# Shaping an antibody against CutA1

Target, the CutA1 divalent ion tolerance protein: MYVLVYITASNHEVAKKIASHLLESKLVACANIFPIESMYWWRGKIENDNEVAIILKTKEKLVKKIIEEVKKLHSYTNPCIIAIPIIHGSEEFLKWIDEETI

Starting antibody Fv, numbered sequentially along each chain: VH: EVQLLESGGGLVQPGGSLRLSCAASGFTFSSYIMAWVRQAPGKGLEWVSRIGIEFDFTHYADSVKGRFTISRDNSKNTLYLQMNSLRAEDTAVYYCAGFQFGSDPHTLSEPSRLIQHWGQGTLVTVSS VL: DIQMTQSPSSLSASVGDRVTITCRASQSVENALAWYQQKPGKAPKLLIYKASRLQTGVPSRFSGSGSGTEFSLTISGLQPDDFATYYCQQDDVNTWTFGQGTKVEIK

Backbone model:
């Protein structure tokens, strides 16, 4: 099964480092990196924070390894690393994900 | 013409140091994962180390971790291996190798590529 | 490091034979398994990657199979050019390890 893996990072440099490692390790086929504004409760107030999101395209069987490798590189003690199932996709693109991953 | 040329091998005493170099030509060196692989005389292949592309992530075999340092200089198209605290079991021919993966997702006319280039090796002998 | 164990360590065969070499990993490597051919005095040559994917320019008589911890290389219709030493190699994220090699000799 094919999945997107969604990761948030504190800044662009951390996001690129994570993406580069996962691509070089053939754990993901590609990474989309984009700025986000994060909102969350902190000490009784809703905080605004500028972060960077990463969307990775890969296979479900690789997700455990991706989590392990990202935790080694991430500055957060509890980073956002979640998998989202791809229920359908173009056949040729999904095949490309298989070709570019282990 | 693609070429990887190793140099810096030779005879060294146990506990000594050597630095190997691998000069690359004929391809875009900066886009390749680079590695060192060694082969002791009459023995099999043993991976030693590799270095990544964008952030130069390094990985080492347990047998050399802490003693060897891999590095690259993309401006000189050169891969290096600094070998310290050498032991008799480090005696081998050391090969330089480069690896490039991937295909363009927008054009799927070719299957995924794995391009490899190998040097001819340089002999390191660690002996008293 | 993940350990790779090849079997047999050597074999004798004739032109036209079908030979199979096996490789066992000490822990799962999924499909991250390559096969190399090496002739004396030469650098290794990649034959198969991702367990079963034939490298460009490699004859179709070579085939690979397996996943997880058990893998095989099969040569169907052995040719004179195929007498060499063969290595399996795993490509884990942190380390790459080779099997000890299998020498294929002419009978």
């Amino acid at each position: 099964m094919y999945v997107l893996v969604y990761i948030t990072a504190s800044n662009h440099e951390v996001a690129k480092k994570i993406a580069s490692h996962l691509l070089e390790s053939k754990l993901v086929a590609c990474a989309n990196i984009f700025p986000i504004e994060s909102m969350y409760w902190w000490r009784g107030k809703i905080e605004n924070d500028n972060e960077v999101a990463i969307i990775l395209k890969t296979k479900e069987k690789l997700v455990k390894k991706i989590i392990e490798e990202v935790k080694k590189l991430h500055s957060y003690t509890n980073p956002c690393i979640i998998a989202i199932p791809i229920i359908h996709g173009s056949e040729e693109f999904l095949k490309w994900i298989d070709e570019e991953t282990i | 013409e693609v070429q990887l040329l190793e140099s810096g091998g030779g005879l060294v005493q146990p506990g000594g140091s050597l630095r190997l170099s691998c000069a690359a030509s004929g391809f875009t060196f900066s886009s390749y994962i680079m590695a060192w692989v060694r082969q002791a005389p009459g023995k099999g292949l043993e991976w030693v180390s590799r270095i990544g592309i964008e952030f130069d992530f390094t990985h080492y075999a347990d047998s050399v971790k802490g003693r060897f340092t891999i590095s690259r200089d993309n401006s000189k198209n050169t891969l290096y291996l600094q070998m310290n605290s050498l032991r008799a079991e480090d005696t081998a021919v050391y090969y330089c190798a480069g690896f490039q993966f991937g295909s363009d997702p927008h054009t799927l006319s070719e299957p995924s590529r794995l391009i490899q280039h190998w040097g001819q090796g340089t002999l390191v002998t660690v002996s008293s | 490091d993940i350990q790779m164990t090849q079997s047999p360590s050597s074999l004798s065969a004739s032109v036209g034979d079908r030979v199979t070499i096996t490789c066992r990993a000490s822990q799962s490597v999924e499909n991250a398994l390559a096969w190399y051919q090496q002739k004396p005095g030469k650098a290794p040559k990649l034959l198969i990657y991702k367990a079963s994917r034939l490298q460009t320019g490699v004859p179709s008589r070579f085939s690979g199979s397996g996943s997880g911890t058990e893998f095989s290389l099969t040569i169907s219709g052995l040719q004179p050019d195929d007498f060499a030493t063969y290595y399996c190699q795993q490509d884990d994220v942190n380390t790459w390890t080779f099997g000890q090699g299998t020498k294929v000799e002419i009978k």

All structures and binding outcomes here are computed predictions, not measurements.

## The helix face and the C-terminal end

Trial 1. What do heavy-chain Phe55Thr and light-chain Lys50Asn do? Phe55 lies against target Lys16, Lys17 and Ser20, while Lys50 hydrogen-bonds to the backbone of target Asp98, Glu99 and Thr101.

Prediction: Computed binding falls far below that of the starting design, which remains the reference. No reliable pose emerges; both shorter side chains may fail to reach their partners.

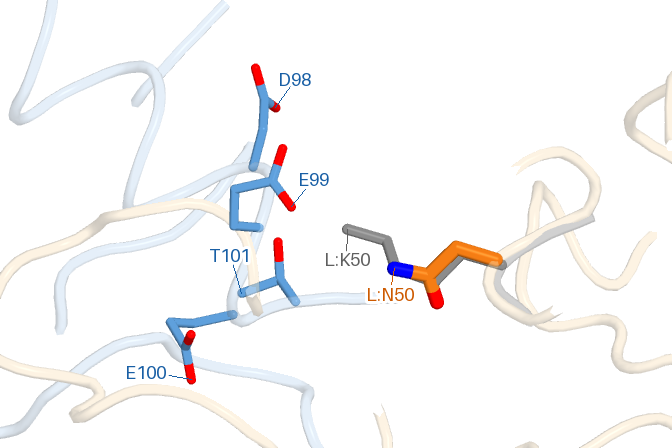
Light-chain Lys50Asn overlaid on the reference pose, with the old side chain gray, the new one orange and target Asp98 to Thr101 blue. Dashes in these pictures mark polar contacts in a single prediction; some don't hold up in repeat predictions, and the text doesn't count them.

Trial 2. What about heavy-chain Phe55Val and Gly102Ala? Phe55 covers the target helix around Lys17, and Gly102 grazes target Lys26 and Glu100.

Prediction: The modelled interface deteriorates sharply, leaving the pose uncertain. Valine may cover too little helix, or alanine may crowd the loop.

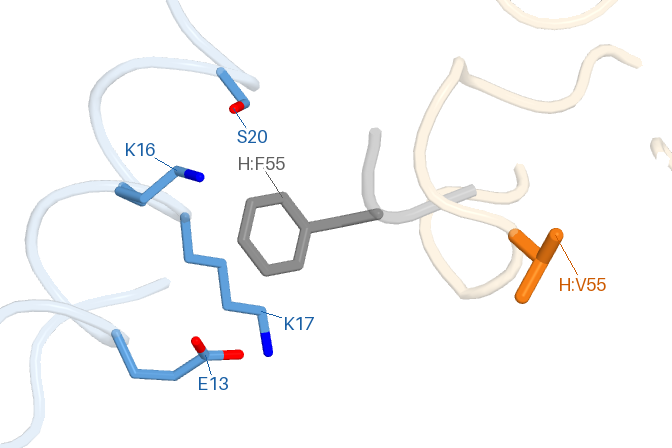
Heavy-chain Phe55Val overlaid near target Lys16, Lys17 and Ser20.

Trial 3. How do heavy-chain Phe55Arg and Pro105Arg fare? The old residues rest on that helix and on target Trp96, respectively.

Prediction: This is a much poorer predicted binder, with no dependable pose. Arginine at 55 may be repelled by the target's lysines, though either swap could be responsible.

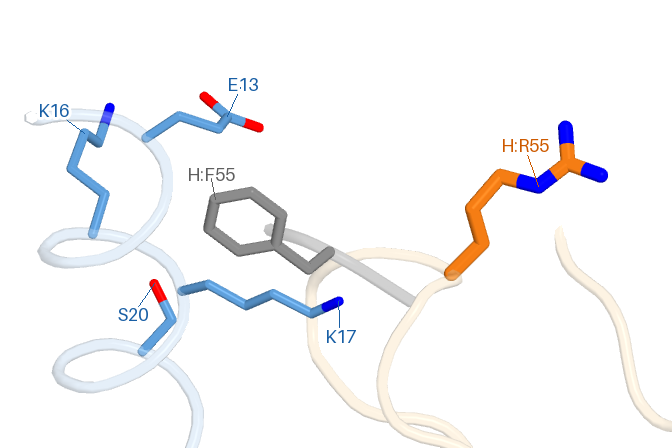
Heavy-chain Phe55Arg overlaid near target Glu13, Lys16 and Lys17.

Trial 4. What follows from heavy-chain Gly52Asn and light-chain Arg53Asn? Gly52 brushes target Glu24, and Arg53 forms a salt bridge with target Glu99.

Prediction: The pair is expected to hurt. New contacts are unresolved, but losing the charge pairing is a plausible cost.

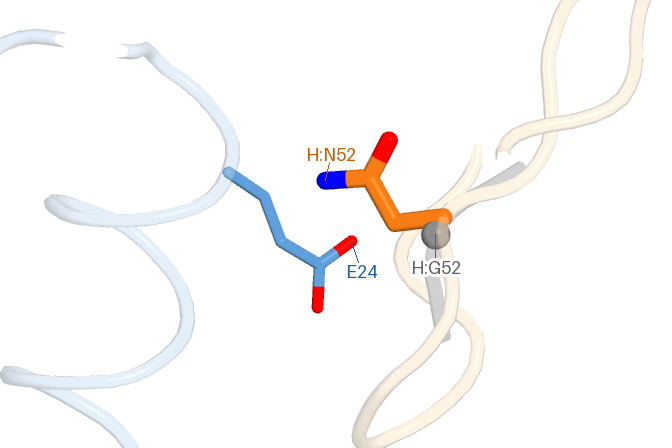
Heavy-chain Gly52Asn beside target Glu24.

## The heavy-chain loops

Trial 5. What happens with heavy-chain Asp104Leu and Pro105Phe? Asp104 only skims target Trp96, whereas Pro105 sits against it.

Prediction: Computed binding goes down, without a trustworthy pose. Replacing rigid proline and adding bulk may reshape the loop.

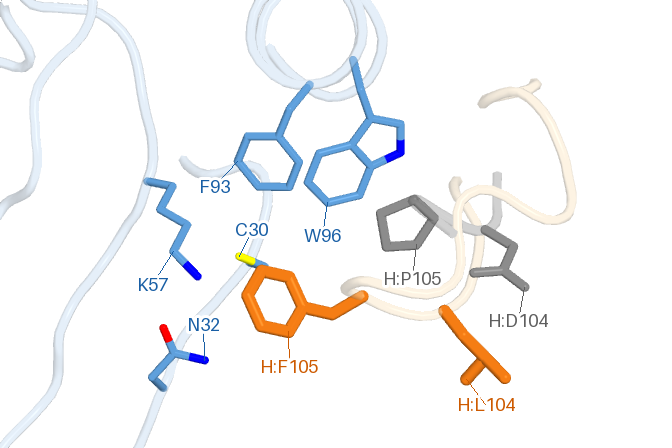
Heavy-chain Asp104Leu and Pro105Phe overlaid near target Phe93 and Trp96.

Trial 6. How about heavy-chain Phe55Leu and Ser103Arg? Phe55 contacts the helix around target Lys17, and Ser103 hydrogen-bonds to target Trp96 and Glu100.

Prediction: These swaps are predicted to impair binding severely, and the antibody's placement is unclear. Leucine lacks the flat ring, and arginine may not fit where serine does.

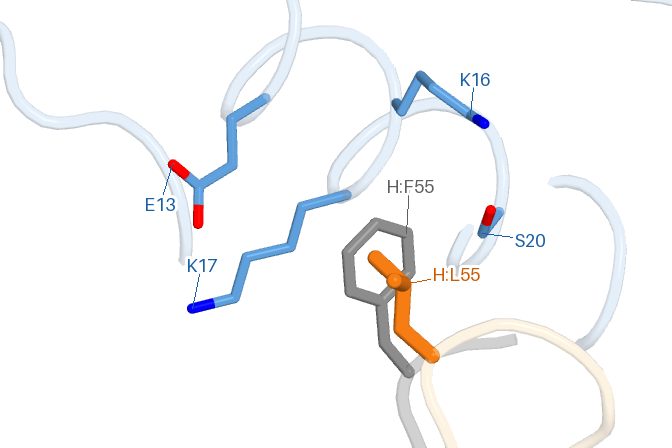
Heavy-chain Phe55Leu beside target Lys16, Lys17 and Ser20.

Trial 7. What do heavy-chain Phe101Trp and Ile115Arg do? Phe101 leans on target Lys26; Ile115 has no lasting target contact.

Prediction: The modelled interface improves, and this design becomes the reference. Trp101 keeps target Lys26, adds packing against Glu100 and hydrogen-bonds to its backbone. Arg115 stays out of contact. Light-chain Glu30 and Asp91 gain salt bridges to target Lys65 and Lys26, respectively, while heavy-chain Glu54 loses its bridge to target Lys16. Tryptophan's larger ring and NH donor plausibly help, but neither swap is tested alone.

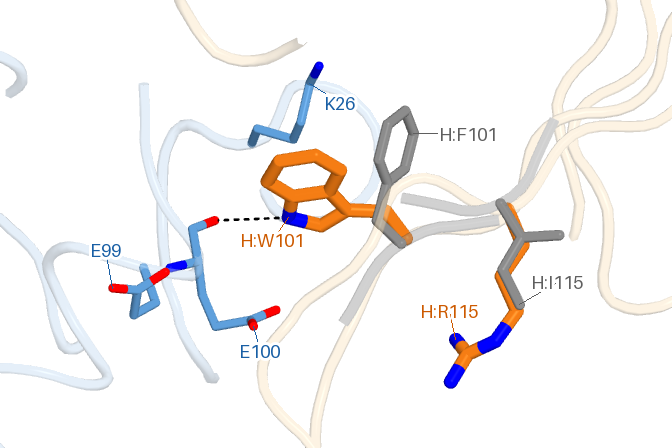
Heavy-chain Phe101Trp and Ile115Arg with target Lys26, Glu99 and Glu100.

Trial 8. What comes of heavy-chain Glu54Leu and Leu108Pro? Glu54 touches target Ser20 and makes a backbone hydrogen bond to Glu24; Leu108 rests on target Glu92.

Prediction: Computed binding goes up, so both swaps join the reference. Leu54 keeps the same contacts, Pro108 has no steady partner, and light-chain Glu30 loses target Leu62 and Lys65. These contacts do not explain the gain.

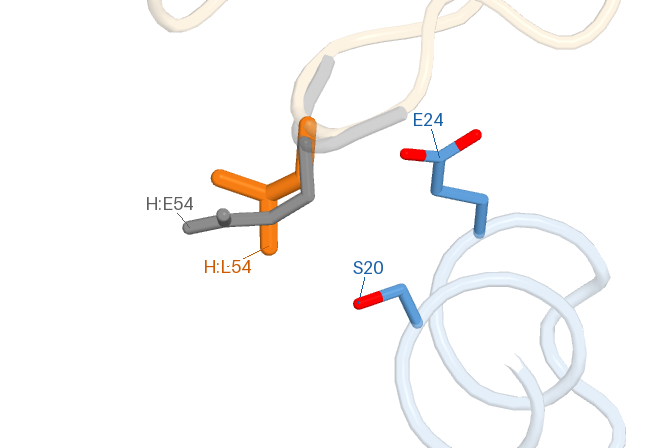
Heavy-chain Glu54Leu beside target Ser20 and Glu24.

## The light-chain edge and the heavy-chain rings

Trial 9. How do heavy-chain Ser103Phe and light-chain Val93Gly fare? Ser103 hydrogen-bonds to target Glu100, and Val93 nestles among target Ser25, Leu27 and Glu69.

Prediction: They are expected to hurt badly, and no convincing pose remains. Losing serine's hydroxyl and valine's packing could each matter.

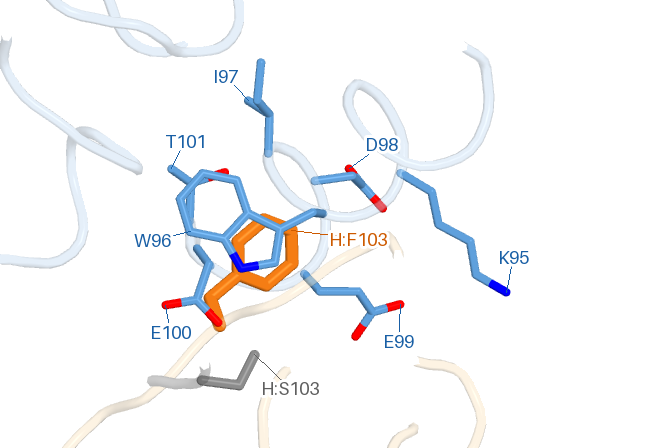
Heavy-chain Ser103Phe overlaid near target Trp96 and Glu100.

Trial 10. What about light-chain Asn31Ala and Asn94Phe? Asn31 contacts target Ile102, while Asn94 grazes target Glu69 and Lys72.

Prediction: The variant is a poorer predicted binder. Phe94 settles against target Glu69, but Ala31 loses Ile102 and light-chain Val93 loses target Ser25. A nonpolar ring beside glutamate may be poor compensation.

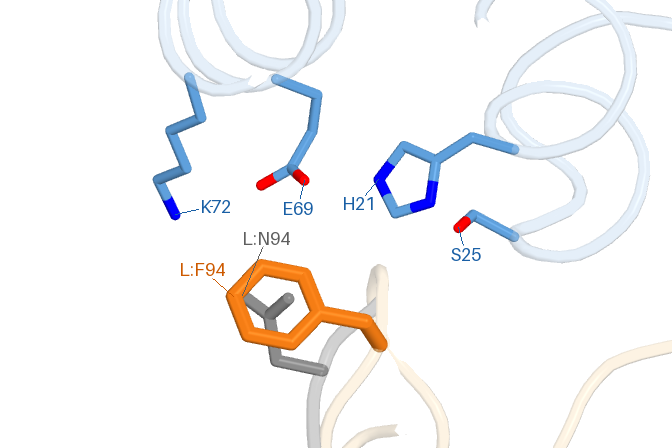
Light-chain Asn94Phe beside target Ser25, Glu69 and Lys72.

Trial 11. What follows from heavy-chain Phe57Val and Ser103Leu? Phe57 spans target Lys17, His21 and Leu73, and Ser103 hydrogen-bonds to target Glu100.

Prediction: Computed binding drops steeply, with the pose unresolved. Valine is probably too small for that patch, and leucine has no hydroxyl.

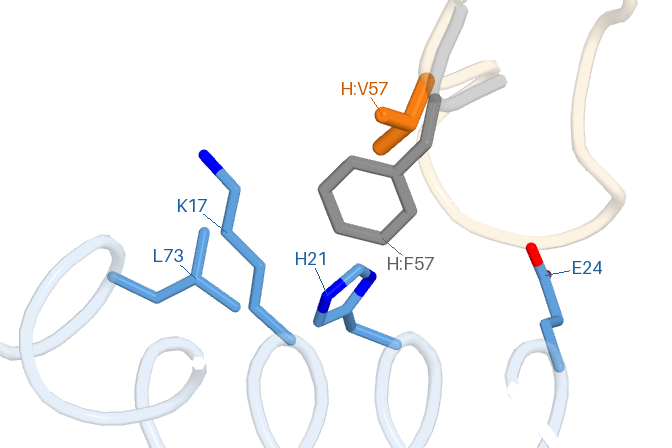
Heavy-chain Phe57Val overlaid near target Lys17, His21 and Leu73.

Trial 12. What do heavy-chain Phe55Tyr and Pro108Leu do? Phe55 covers target Lys16, Lys17 and Ser20; Pro108 lacks a steady contact.

Prediction: The modelled interface deteriorates. Yet Tyr55 retains the packing and hydrogen-bonds to target Glu13, and Leu108 reaches target Glu92 and Trp96. The contacts leave the loss unexplained, though with trial 8 it suggests proline may favor a useful loop shape.

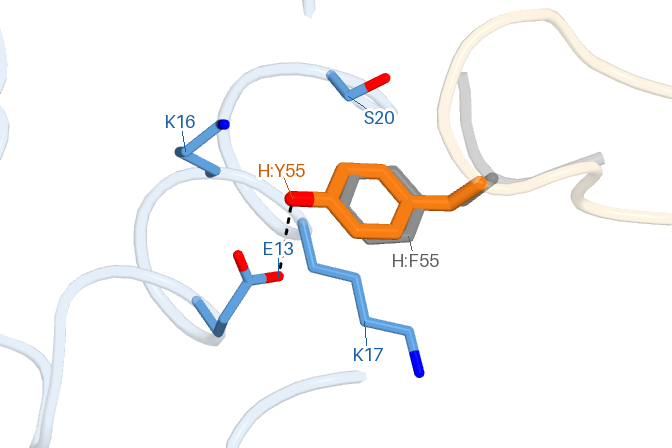
Heavy-chain Phe55Tyr beside target Glu13, Lys16, Lys17 and Ser20.

## Around the target's terminal isoleucine

Trial 13. What happens with heavy-chain Asp104Pro and light-chain Asp91Phe and Asp92Tyr? Asp104 has no stable partner, while Asp91 and Asp92 form salt bridges with target Lys26 and Lys65, respectively.

Prediction: This is a better predicted binder and becomes the reference. Tyr92 lies against target Lys65 and Ile102, Phe91 skims Ile102, and Pro104 brushes target Trp96. Heavy-chain Trp101 trades its target Glu100 contacts for packing against Ile102 and a backbone hydrogen bond to Lys26. Nonpolar packing around Ile102 may outweigh the lost salt bridges, although no swap is isolated.

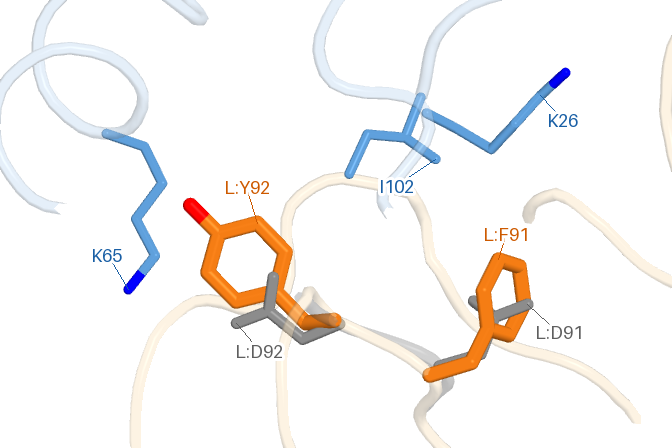
Light-chain Asp91Phe and Asp92Tyr with target Lys26, Lys65 and Ile102.

Trial 14. How about heavy-chain Ser103Leu and Pro108His with light-chain Lys50Asn? In this reference, Ser103 hydrogen-bonds to target Trp96 and Glu100, and Pro108 rests on target Glu92 and Trp96. Lys50 hydrogen-bonds to the target backbone at Asp98 and Thr101 and touches Ile102.

Prediction: Together they are predicted to impair binding. Leu103 and His108 hold no steady contacts, Asn50 only grazes target Ile102, and heavy-chain Trp101 loses its newly gained contacts. The missing hydrogen bonds probably contribute.

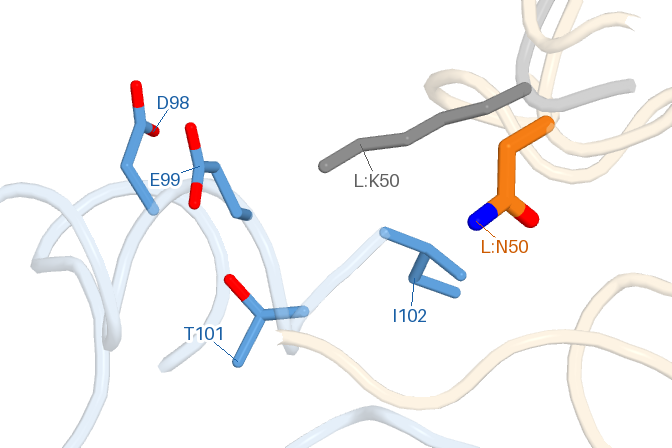
Light-chain Lys50Asn beside target Asp98, Thr101 and Ile102.

Trial 15. What comes of heavy-chain Ser103Met and light-chain Tyr92Trp? Ser103 bonds to target Trp96 and Glu100, and Tyr92 contacts target Lys65 and Ile102.

Prediction: Computed binding goes down. Trp92 adds target Leu27 and Leu62, while Met103 keeps the backbone hydrogen bonds but loses the side-chain bond to target Glu100. Extra packing may not repay that loss.

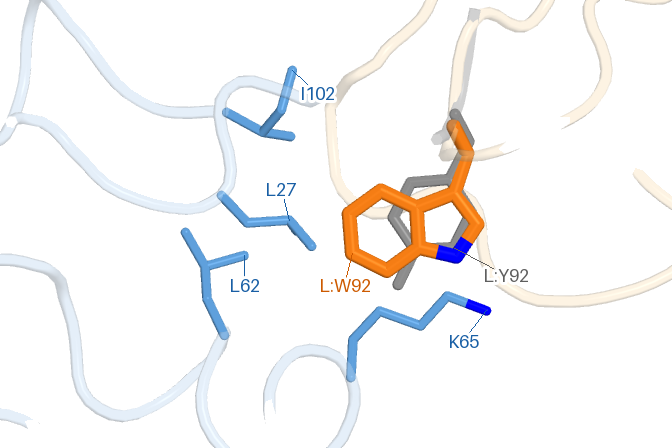
Light-chain Tyr92Trp among target Leu27, Leu62, Lys65 and Ile102.

## The helix face around target His21

Trial 16. What do heavy-chain Gly52Arg, Phe55His and Phe57Gly do? Gly52 skims target Glu24, and the two rings together cover target Lys16, Lys17, Ser20, His21 and Leu73.

Prediction: The modelled interface deteriorates. Arg52 hydrogen-bonds to target His21 and Ser25 and lies against Glu24, but His55 makes only glancing contact and Gly57 has no steady partner. The new polar bonds seem unable to replace the aromatic packing.

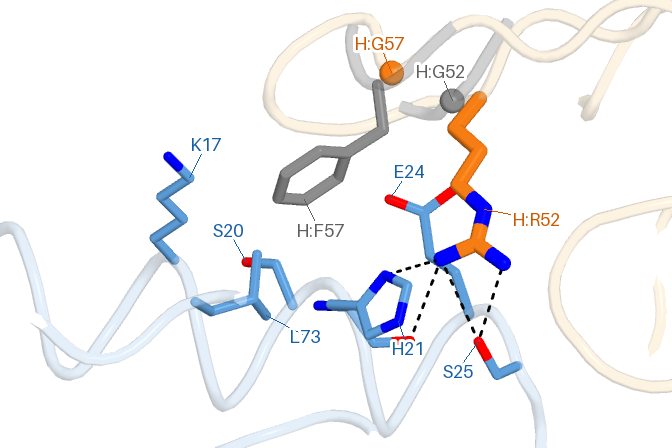
Heavy-chain Gly52Arg and Phe57Gly with target His21, Glu24, Ser25 and Leu73.

## The whole interface

The best design comes from trial 13. It carries heavy-chain Glu54Leu, Phe101Trp, Asp104Pro, Leu108Pro and Ile115Arg, plus light-chain Asp91Phe and Asp92Tyr. It is a far better predicted binder than the start, though confidence in its modelled interface is moderate.

Its sequence: VH: EVQLLESGGGLVQPGGSLRLSCAASGFTFSSYIMAWVRQAPGKGLEWVSRIGILFDFTHYADSVKGRFTISRDNSKNTLYLQMNSLRAEDTAVYYCAGFQWGSPPHTPSEPSRLRQHWGQGTLVTVSS VL: DIQMTQSPSSLSASVGDRVTITCRASQSVENALAWYQQKPGKAPKLLIYKASRLQTGVPSRFSGSGSGTEFSLTISGLQPDDFATYYCQQFYVNTWTFGQGTKVEIK

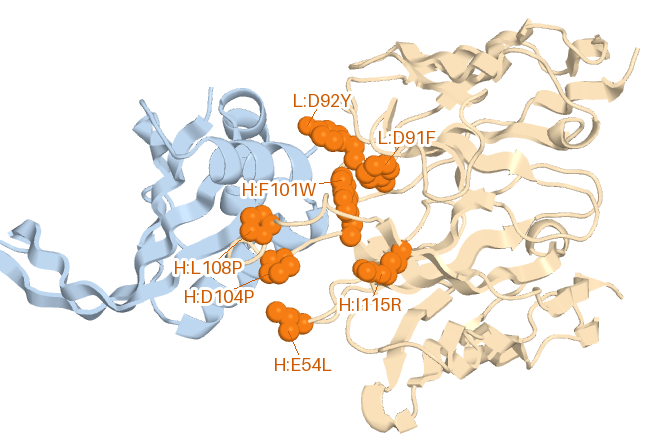
The final complex, with the target pale blue, the antibody pale orange and the changed side chains as orange spheres.

On the target helix from Lys16 to His21, the predictions favor phenylalanines at heavy-chain 55 and 57. Near target Trp96 and Glu100, they favor a small hydrogen-bonding serine at heavy-chain 103 and compact prolines at 105 and 108. Around target Lys26, Lys65 and Ile102, they favor aromatic side chains: heavy-chain Trp101 with light-chain Phe91 and Tyr92. Light-chain Val93 supplies neighboring packing, while positively charged Lys50 and Arg53 suit the target's acidic end.

The predictions argue against shrinking the two helix-facing rings, putting bulk at heavy-chain 103, or shortening those basic light-chain residues. Added contacts alone do not ensure better computed binding, and because every trial combines swaps, each positional preference remains an inference.